Engineer: The target is the TIR-like domain of ThsB, a bacterial protein of the Thoeris anti-phage defence system. The binder is an antibody Fv, one heavy and one light variable domain.
Target: MAKNRVFISYDYDRDKASKDRLLGWDAGKEIDFSSYDQSIEVAVDSDNAAAIKQVLSARIGDSSHFLCIVGRESYRSGWVEWETRKAVELKKKLVAVRTDSINNPPRALQSAGASWSMMFNFDSIKKALADV
Starting design, heavy then light: VH: EVQLLESGGGVVQPGGSLRLSCAASGFTISKHGMNWVRQAPGRGLEWVSAIGAEPYSIYYADSVKGRFTISRDNSKNTLYLQMNSLRAEDTAVYYCAKKEVLINNMIIGSVILYWGQGTLVTVSS VL: DIVMTQSPLSLPVTPGEPASISCRSSQSLVDGDGLTYLDWYLQKPGQSPQLLIYLASNRFSGVPDRFSGSGSGTDFTLKISRVEAEDVGVYYCMQNLERPYTFGQGTRLEIK

Folding the sequences together gives this model.
């Protein structure tokens, strides 16, 4: 059976270490993770963002699941917000996990009905992916 | 067309201060990542500092932390580098540089693409 | 910080001959997306740096096809299949994986 492809949305500048830790936990490659792993350094509302949005839309569209890693500043990230709204539009299975219980989620994630992992560890994230 | 024009370089004593400016045209500076890169005379390139599209995304090389401050004035479309407590090893041509997104076959590359002409800072007694 | 090491530092070449420049990183430049975050620049005499290659092997628009980049992980190579007089300058590799971005020491290519 083909593995589910999971697009990881995260704040590159602040939460890359958490994304790397998640990928490290999946050493056996049980999950087909996809991500964009470079700081975009272009505002999401700029005219120059259109081509980036096309590429991200295709990557999200090619995934079955959308996983948001919610770090301390994720709620301020225009790109995380936009990626989440795109995943909702494309009817992806939405999963989220906080790196700390006090972290505020992006606005789009609050309204989207995501499956929340109980803890930031591999077993809890796998359970949240299965429950959606 | 993207253009970057540095100014504010000069000769300064050790311990002194300078503020470099980079006037940008052809794009809105607040919406793009901007960088300072320096090159000591006859030497290689060294990345110095960056400011992201969001103001709180500011980064410095360890060699300049606490002494240099990157900022921008959106109303003037201008990037700044405030350099304090200057040392002889800060002598260099300072380039203002803009990251650009390149897309090839659905691959996104974010690269330092546009460079100004540079402005020379000389720190000497 | 990721240390970038180039060799050779000086590269005299006869016009029409091939040239090869090596770059090594102190850690892998491959990230979770499978891409390799290594860029190559040329600085011609008296000029600002110009991009040649990005993501290890992608030529920037307008760069002649005699330039090619290869490598993954920690070992990278820039090749010029047939050196021309206009290729004179200093070549830098740069890791673009994480801040602080770091450059190799540079390779000065000269016509002998």
């Amino acid at each position: 059976m083909a593995k589910n492809r999971v697009f990881i949305s995260y704040d590159y500048d602040r939460d890359k270490a958490s994304k790397d830790r998640l990928l490290g936990w999946d050493a056996g490659k049980e999950i087909d993770f996809s991500s964009y792993d470079q700081s975009i350094e272009v505002a999401v509302d700029s005219d120059n963002a259109a081509a980036i949005k096309q590429v991200l839309s295709a990557r999200i569209g090619d995934s079955s699941h959308f996983l948001c890693i919610v770090g301390r500043e994720s709620y301020r990230s225009g790109w995380v917000e936009w990626e989440t709204r795109k995943a909702v539009e494309l009817k992806k299975k939405l999963v989220a996990v906080r790196t700390d219980s006090i972290n505020n989620p992006p606005r789009a994630l609050q309204s989207a009905g995501a499956s929340w992992s109980m803890m930031f560890n591999f077993d809890s994230i796998k359970k949240a992916l299965a429950d959606v | 067309e993207v253009q970057l024009l540095e100014s504010g370089g000069g000769v300064v004593q050790p311990g002194g201060s300078l503020r470099l400016s980079c006037a940008a045209s052809g794009f809105t500076i607040s919406k793009h990542g901007m960088n300072w890169v320096r090159q000591a005379p006859g030497r290689g390139l060294e990345w110095v500092s960056a400011i992201g599209a969001e103001p709180y995304s500011i980064y410095y090389a360890d060699s300049v932390k606490g002494r240099f401050t990157i900022s921008r004035d959106n109303s003037k479309n201008t990037l700044y580098l405030q350099m304090n407590s200057l040392r002889a090893e800060d002598t260099a041509v300072y380039y203002c540089a803009k990251k650009e997104v390149l897309i090839n076959n659905m691959i996104i590359g974010s690269v330092i693409l546009y460079w100004g002409q540079g402005t020379l800072v000389t720190v000497s007694s | 910080d990721i240390v970038m090491t180039q060799s050779p530092l000086s590269l005299p070449v006869t016009p029409g001959e091939p040239a090869s420049i090596s770059c090594r990183s102190s850690q892998s430049l491959v990230d979770g997306d499978g891409l390799t975050y290594l860029d190559w620049y040329l600085q011609k005499p008296g000029q600002s740096p110009q991009l040649l290659i990005y993501l290890a092997s992608n030529r920037f628009s307008g760069v002649p096809d005699r330039f090619s980049g290869s490598g993954s992980g920690t070992d990278f190579t820039l090749k010029i299949s047939r050196v021309e007089a206009e290729d004179v300058g200093v070549y830098y590799c740069m890791q673009n994986l994480e801040r602080p971005y770091t450059f190799g020491q540079g390779t000065r290519l000269e016509i002998k």
How does it sit?

Analyst: Every structure and every outcome we discuss is computed; nothing has been measured. Numbering runs sequentially along each chain. In the model, heavy CDR-H3 lays Val101, Ile103, Met106 and Ile108 against a greasy helix patch around target Ala51, Ile52, Val55 and Leu56. Heavy CDR-H1 and CDR-H2 cover the loop from target Glu41 to Ser46 and reach towards target Asp13, Arg14 and Arg76. The light chain works around target Asp37, where light Asp31 and Asp33 bring like charge close, although light Asp31 also pairs with target Lys16 and Lys19.

Engineer: First candidate: heavy Lys31Glu, Met106Trp and Ile108Met. Does it retain, exceed or fall short of the starting design's binding?

Analyst: It falls far short, by prediction, so the start remains the incumbent. Heavy Lys31 pairs with target Asp45 and packs on target Ala43 and Ser46. Glutamate there probably repels Asp45. Heavy Met106 and Ile108 both pack on target Val55, but the model finds no dependable placement for the variant, so their replacements can't be judged separately.

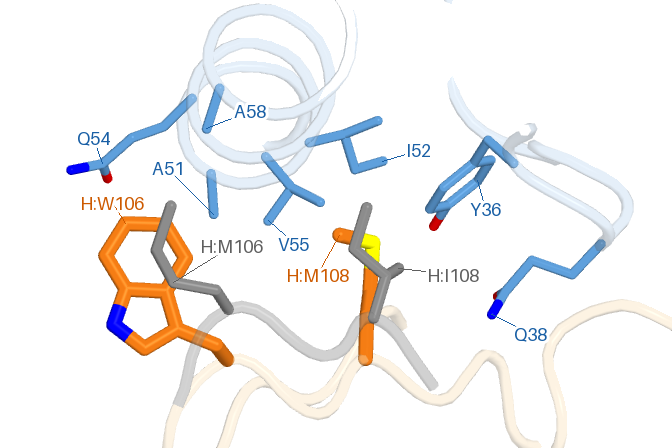
Close-up of heavy Ile108Met and Met106Trp near target Tyr36, Ala51 and Val55, with old side chains gray, new ones orange and target residues blue. Only one of the repeated predictions is pictured each time, with dashes for its possible hydrogen bonds; some don't hold up in repeat predictions, and the text doesn't count them.

Engineer: Rate heavy Ala53Pro with Glu54Asn, both in CDR-H2: positive, negative or null for affinity?

Analyst: Positive, most likely, and both mutations are carried forward. Heavy Ala53 packs on target Val42 and Ala43; Pro53 packs on target Glu41 and Ala43. Heavy residue 54 only grazes the target near Arg76 and Ser77, before and after. Contacts this similar don't explain the predicted gain.

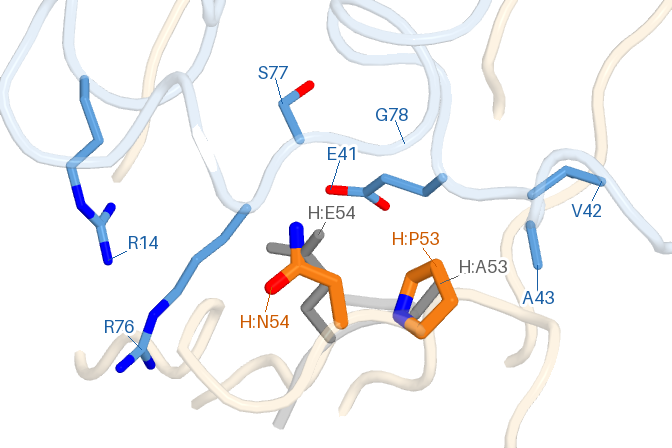
Close-up of heavy Ala53Pro and Glu54Asn near target Glu41, Val42, Ala43 and Arg76.

Engineer: Do light Asp33Met, Tyr37Phe and Tyr101Arg do anything to binding at all?

Analyst: Yes, they are predicted to weaken it greatly, and the incumbent stays. Light Asp33 hydrogen-bonds to target Asp37 through both its backbone and its side chain, despite the like charge. Methionine can't replace that polar side chain, which may be part of the loss. Light Tyr37 packs on target Gln38 and light Tyr101 lies at the edge of target Glu41. The variant has no reliable modelled pose.

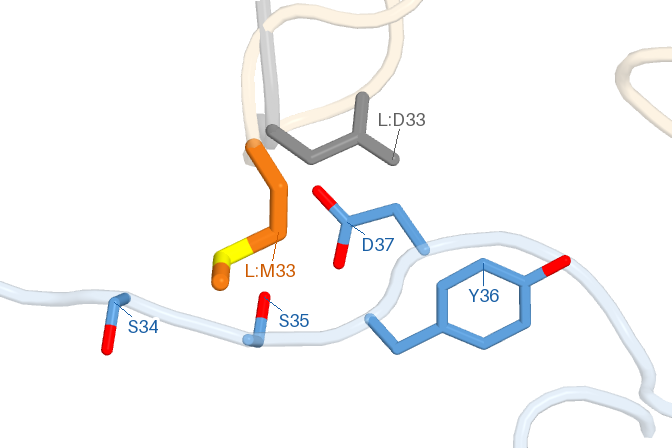
Close-up of light Asp33Met, laid onto the earlier design's pose, near target Ser35, Tyr36 and Asp37.

Engineer: I'd like to know whether heavy Pro53Arg, Tyr56Glu and Tyr59Pro, all in CDR-H2, improve the affinity.

Analyst: No, predicted affinity drops sharply, and the incumbent holds. Heavy Tyr56 hydrogen-bonds to target Asp11 and packs on target Glu73, so glutamate probably adds repulsion there. Heavy Tyr59 hydrogen-bonds to target Asp13 and Arg14, which a proline side chain can't do. Heavy Pro53 packs on target Glu41 and Ala43; what Arg53 does is unclear, since the model doesn't settle on a pose.

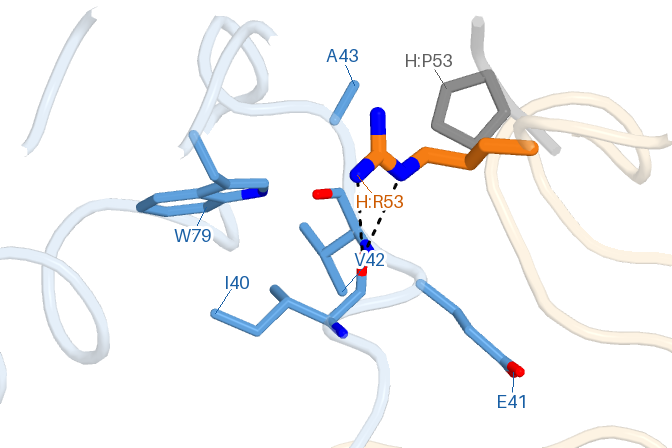
Close-up of heavy Pro53Arg near target Glu41, Val42 and Ala43.

Engineer: Quick question: do heavy Lys31Pro and light Asp31Tyr make the binder bind better?

Analyst: No, it is predicted to bind much worse, so neither is kept. Heavy Lys31 shares a backbone-to-backbone hydrogen bond with target Ala43 and packs on target Ala43 and Ser46. Proline is shorter and uncharged, and probably fills that role poorly. Light Asp31 pairs with target Lys16 and Lys19 but crowds target Asp20 and Asp37. No trustworthy pose shows what Tyr31 does instead.

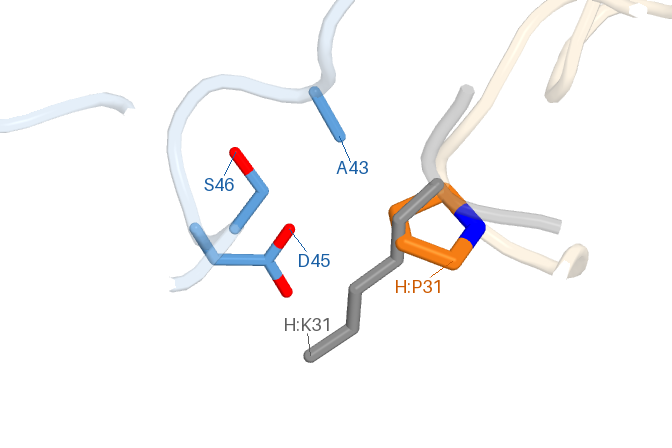
Close-up of heavy Lys31Pro, laid onto the earlier design's pose, near target Ala43, Asp45 and Ser46.

Engineer: Now heavy Lys31Val, heavy Ile103Met and light Leu97Gln. Does this candidate retain, exceed or fall short of the incumbent's binding?

Analyst: It falls far short in the predictions; the incumbent is unchanged. Valine lacks lysine's length and positive charge, a likely handicap beside target Asp45. Heavy Ile103 packs on target Ala51, Ile52 and Val55, and light Leu97 makes a backbone hydrogen bond to target Tyr12. With the variant's pose uncertain, the three effects can't be separated.

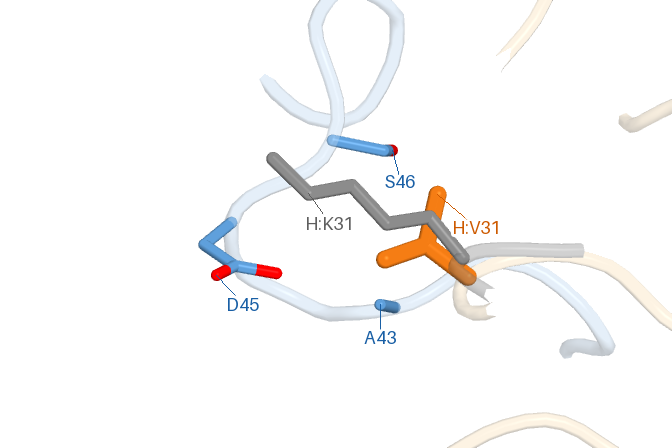
Close-up of heavy Lys31Val, laid onto the earlier design's pose, near target Ala43, Asp45 and Ser46.

Engineer: Rate heavy Pro53Ala, heavy Ile103Val and light Gly32Arg together.

Analyst: Negative, most likely, and by a large margin; the incumbent stands. This variant does have readable contacts. Heavy Val103 merely grazes target Ala51, where Ile103 packed on three residues. Light Arg32 loses the backbone hydrogen bond to target Asp37 and packs on target Leu23, with target Lys29 close enough that the like charges probably repel. Heavy Ala53 trades target Glu41 for Val42. Elsewhere, heavy Met106 loses its contacts with target Val55 and Arg59.

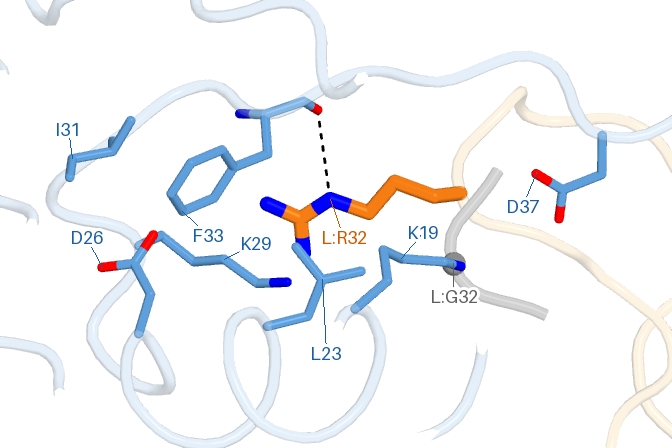
Close-up of light Gly32Arg near target Leu23, Lys29, Phe33 and Asp37.

Engineer: Do heavy Ile103Leu, heavy Ile108Glu and light Arg99Tyr affect binding at all?

Analyst: Yes, they are expected to weaken it severely, so they are dropped. Heavy Ile108 packs on target Tyr36, Val55 and Leu56, and a charged glutamate probably suits that greasy surface badly. Light Arg99 forms salt bridges with target Asp13 and Glu41 that tyrosine cannot make. Heavy Leu103 is a milder change, but the model offers no firm pose to judge it by.

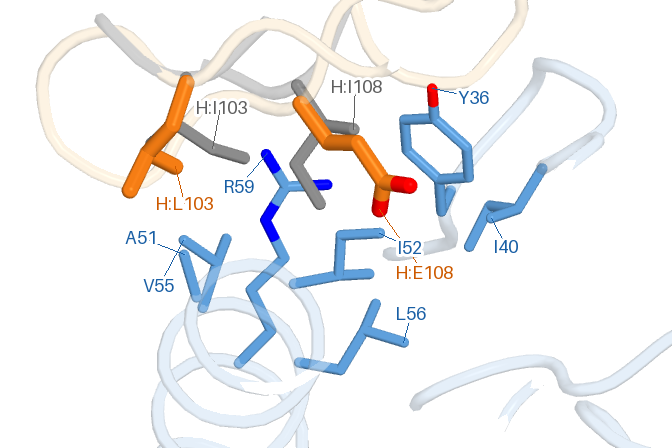
Close-up of heavy Ile108Glu and Ile103Leu, laid onto the earlier design's pose, near target Tyr36, Ile52, Val55 and Leu56.

Engineer: Would heavy Met106Gln, heavy Gly109His and light Asp31Ser improve the affinity?

Analyst: Yes, predicted affinity improves, and all three join the incumbent. Light Ser31 gives up the salt bridges to target Lys16 and Lys19 but hydrogen-bonds to target Asp37. Removing an acid from beside target Asp20 and Asp37 probably helps. Heavy His109 gains a hydrogen bond to target Gln38, which Gly109 only brushed. Heavy Gln106 loses packing on target Val55 but keeps its backbone hydrogen bond to target Arg59. The shares of credit stay unknown.

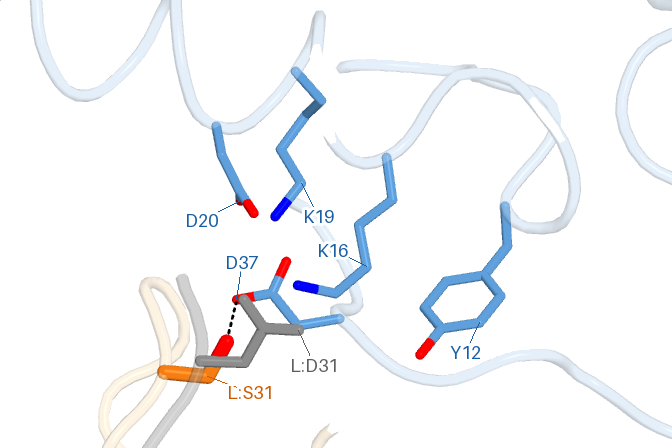
Close-up of light Asp31Ser near target Lys16, Lys19, Asp20 and Asp37.

Engineer: Do heavy Pro55Val and light Gly32Asn make it bind better?

Analyst: No, binding is predicted to stay about the same, so the incumbent is kept. Light Asn32 retains the backbone hydrogen bond to target Asp37, adds one to target Asp20 and packs on target Leu23. Heavy residue 55 skims target Arg76 either way. The contacts don't explain why these additions bring no predicted gain.

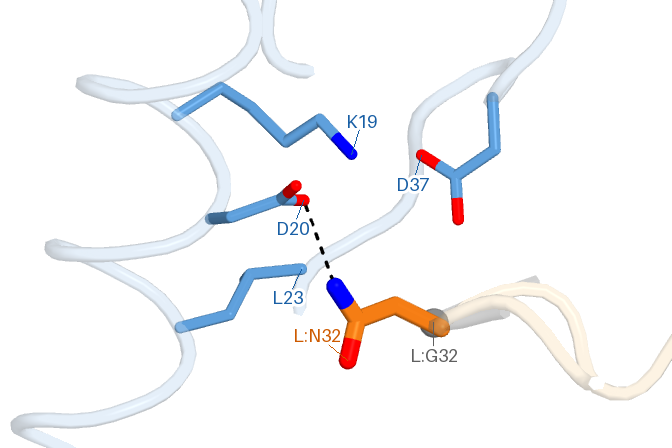
Close-up of light Gly32Asn near target Lys19, Asp20, Leu23 and Asp37.

Engineer: Next, heavy His32Tyr, Pro53Ala and Lys99Ala. Does it retain, exceed or fall short of the incumbent's binding?

Analyst: It roughly retains it, by prediction, and the incumbent isn't replaced. Heavy Tyr32 still packs on target Val42 and now hydrogen-bonds to target Asn48. Heavy Ala53 keeps proline's contacts and adds a backbone hydrogen bond to target Glu41. Heavy Ala99 loses lysine's salt bridge to target Glu41, though it still packs there. Heavy Tyr56 also loses its hydrogen bond to target Asp11, so gains and losses may simply offset.

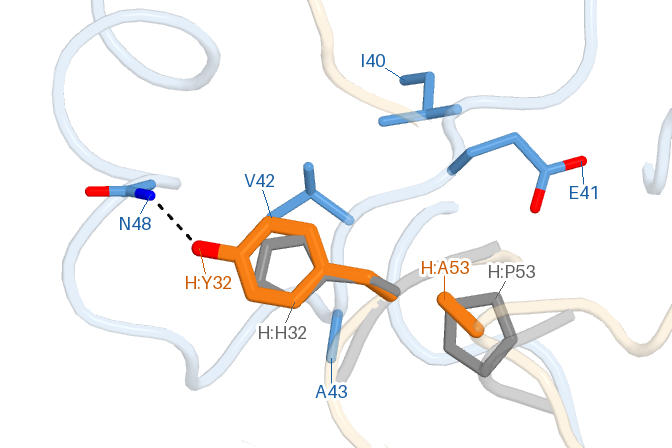
Close-up of heavy Pro53Ala and His32Tyr near target Glu41, Val42, Ala43 and Asn48.

Engineer: Rate heavy His32Tyr and Lys99Ala again, now with heavy Pro53 left alone and light Gly32Asn added.

Analyst: Positive, most likely; this becomes the incumbent with all three mutations. Heavy Tyr32 again hydrogen-bonds to target Asn48, and heavy Ala99 again packs on target Glu41 without the salt bridge. Light Asn32 packs on target Leu23 and keeps the backbone hydrogen bond to target Asp37. Heavy Ser110 gains a hydrogen bond to the backbone of target Glu41. Polar bonding at Tyr32 may contribute, but no single mutation is isolated.

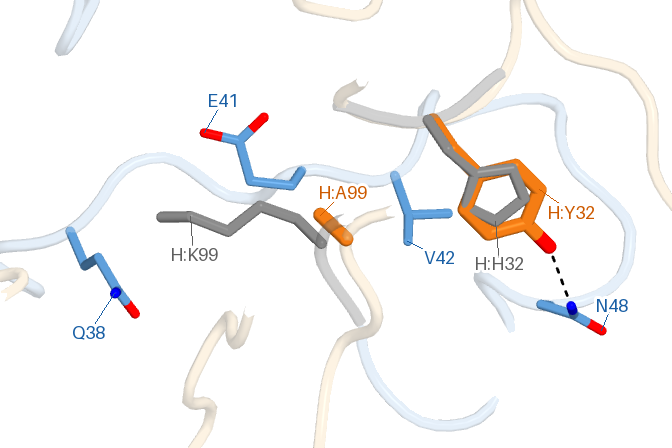
Close-up of heavy His32Tyr and Lys99Ala near target Glu41, Val42 and Asn48.

Engineer: Do heavy Gly52Arg, Asn54Ser and Val101Tyr do anything to binding?

Analyst: Yes, they are predicted to weaken it a great deal, and the incumbent remains. Yet heavy Arg52 gains salt bridges with target Asp13 and Glu41, and heavy Tyr101 adds contacts with target Asn48. Heavy Ser54 has no steady contact. Heavy Tyr56 loses its hydrogen bond to target Asp11 and its packing on Asp11 and Asp13; the bulk of Arg52 in place of glycine may have disturbed it.

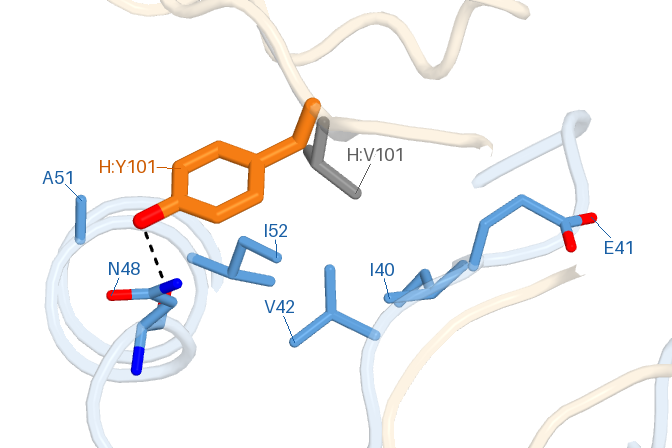
Close-up of heavy Val101Tyr near target Val42, Asn48, Ala51 and Ile52.

Engineer: Would heavy Gly33Ala and Ser110Leu improve the affinity?

Analyst: No, predicted affinity falls steeply; both are rejected. Heavy Ala33 keeps the backbone-to-backbone hydrogen bond with target Glu41 and adds packing. Heavy Leu110 keeps its backbone hydrogen bond to target Gln38, but its nonpolar side chain can't replace serine's hydrogen bonds to the backbones of target Ser39 and Glu41. That is a plausible cause, though the two mutations were not separated.

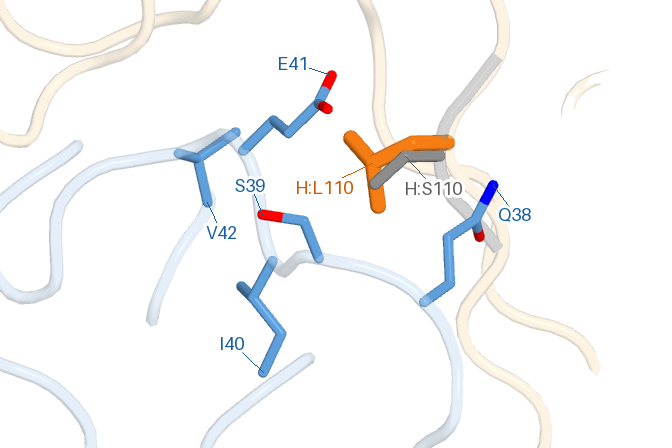
Close-up of heavy Ser110Leu near target Gln38, Ser39 and Glu41.

Engineer: Do heavy Lys31Tyr, Ser57Lys and Val101Trp make it bind better?

Analyst: No, much worse, according to the predictions, and the incumbent stays. Heavy Lys31 has its salt bridge to target Asp45, which an uncharged tyrosine can't form, a likely cost. Heavy Ser57 hydrogen-bonds to target Asp13, and heavy Val101 packs on target Val42 and Ile52. The new side chains can't be assessed without a believable pose.

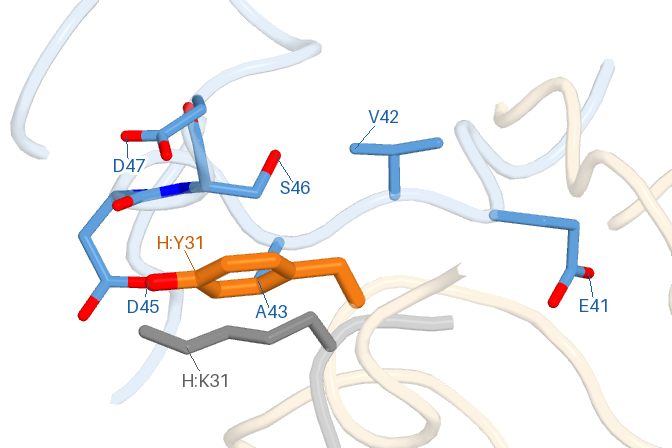
Close-up of heavy Lys31Tyr, laid onto the earlier design's pose, near target Ala43, Asp45 and Ser46.

Engineer: And heavy Lys31Asn, heavy Val101Trp and light Asn96Phe: retain, exceed or fall short?

Analyst: It falls far short, as modelled, so nothing is carried over. Heavy Asn31 keeps the backbone hydrogen bond with target Ala43 and the packing on target Ala43 and Ser46, but loses the salt bridge to target Asp45, a probable weakness. Heavy Trp101 adds packing on target Asn48, and light Phe96 packs on target Gln38. Those gains don't rescue the prediction. Heavy Tyr56 again loses its contacts with target Asp11 and Asp13.

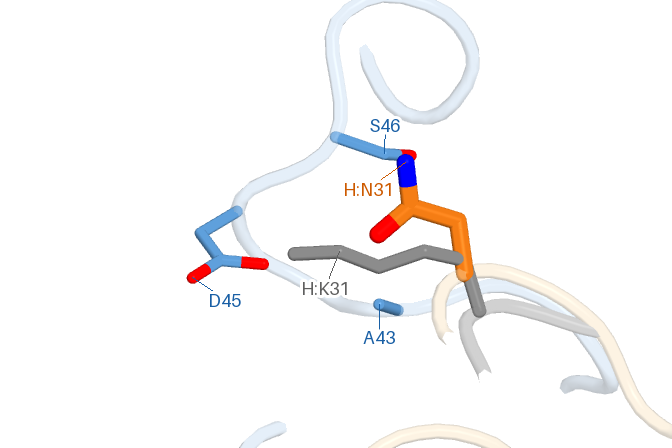
Close-up of heavy Lys31Asn near target Ala43, Asp45 and Ser46.

Engineer: Rate heavy Lys31Phe, heavy Gly33Arg and light Ser31Lys.

Analyst: Negative, most likely, and strongly so; the incumbent is untouched. Heavy Phe31 can't pair with target Asp45, which probably hurts. Heavy Gly33 shares a backbone-to-backbone hydrogen bond with target Glu41, and light Ser31 hydrogen-bonds to target Asp37. Whether either bond survives is unknown, as the modelled pose is not dependable.

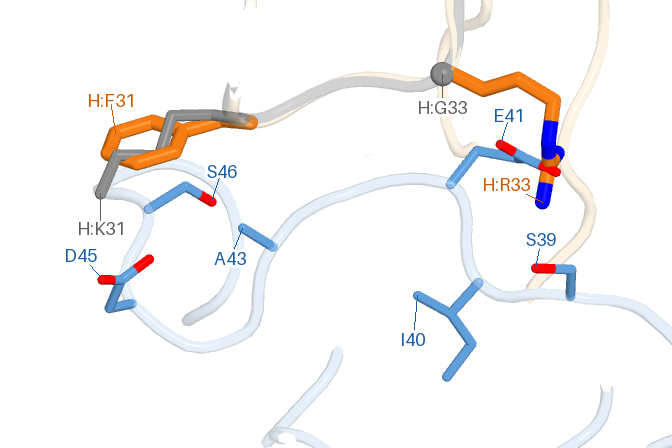
Close-up of heavy Lys31Phe and Gly33Arg near target Glu41, Ala43 and Asp45, laid onto the earlier design's pose.

Engineer: Which design is best overall?

Analyst: The candidate with heavy His32Tyr, heavy Lys99Ala and light Gly32Asn, built on heavy Ala53Pro, Glu54Asn, Met106Gln and Gly109His and light Asp31Ser. It is predicted to bind far better than the start.
Final design, heavy then light: VH: EVQLLESGGGVVQPGGSLRLSCAASGFTISKYGMNWVRQAPGRGLEWVSAIGPNPYSIYYADSVKGRFTISRDNSKNTLYLQMNSLRAEDTAVYYCAKAEVLINNQIIHSVILYWGQGTLVTVSS VL: DIVMTQSPLSLPVTPGEPASISCRSSQSLVSNDGLTYLDWYLQKPGQSPQLLIYLASNRFSGVPDRFSGSGSGTDFTLKISRVEAEDVGVYYCMQNLERPYTFGQGTRLEIK

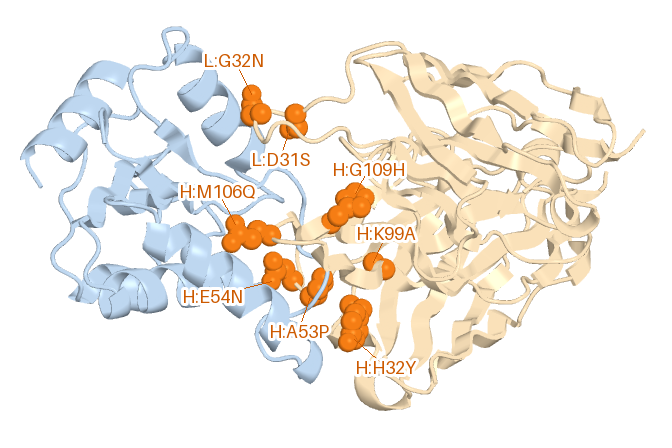
The whole final complex, with the target pale blue, the binder pale orange and the side chains that differ from the start as orange spheres.

Engineer: So what does this target want from a binder?

Analyst: The predictions favor a long, positive side chain at heavy 31, beside target Asp45: every replacement tried there sits in a much weaker candidate, though always with other mutations. At heavy 32, tyrosine can reach target Asn48. Heavy 103 and 108 face the greasy helix patch and appear best left as isoleucine, while heavy 101 does well as valine; larger aromatics there gained contacts in some models but never a better prediction. Small, polar serine suits heavy 110, and heavy Tyr56 and Tyr59 serve target Asp11 and Asp13.

On the light chain, keep Arg99 for target Glu41 and Asp33 for its hydrogen bonding at target Asp37. Serine at 31 and asparagine at 32 belong to improved designs; avoid arginine at 32, near target Lys29. Avoid acids beside the target's many acidic residues unless, like light Asp33, they earn a hydrogen bond, and avoid charge against the helix patch. A salt bridge isn't always worth keeping: heavy Lys99 gave one up within an improved design. Since most mutations were tried together, these are leanings, not proofs.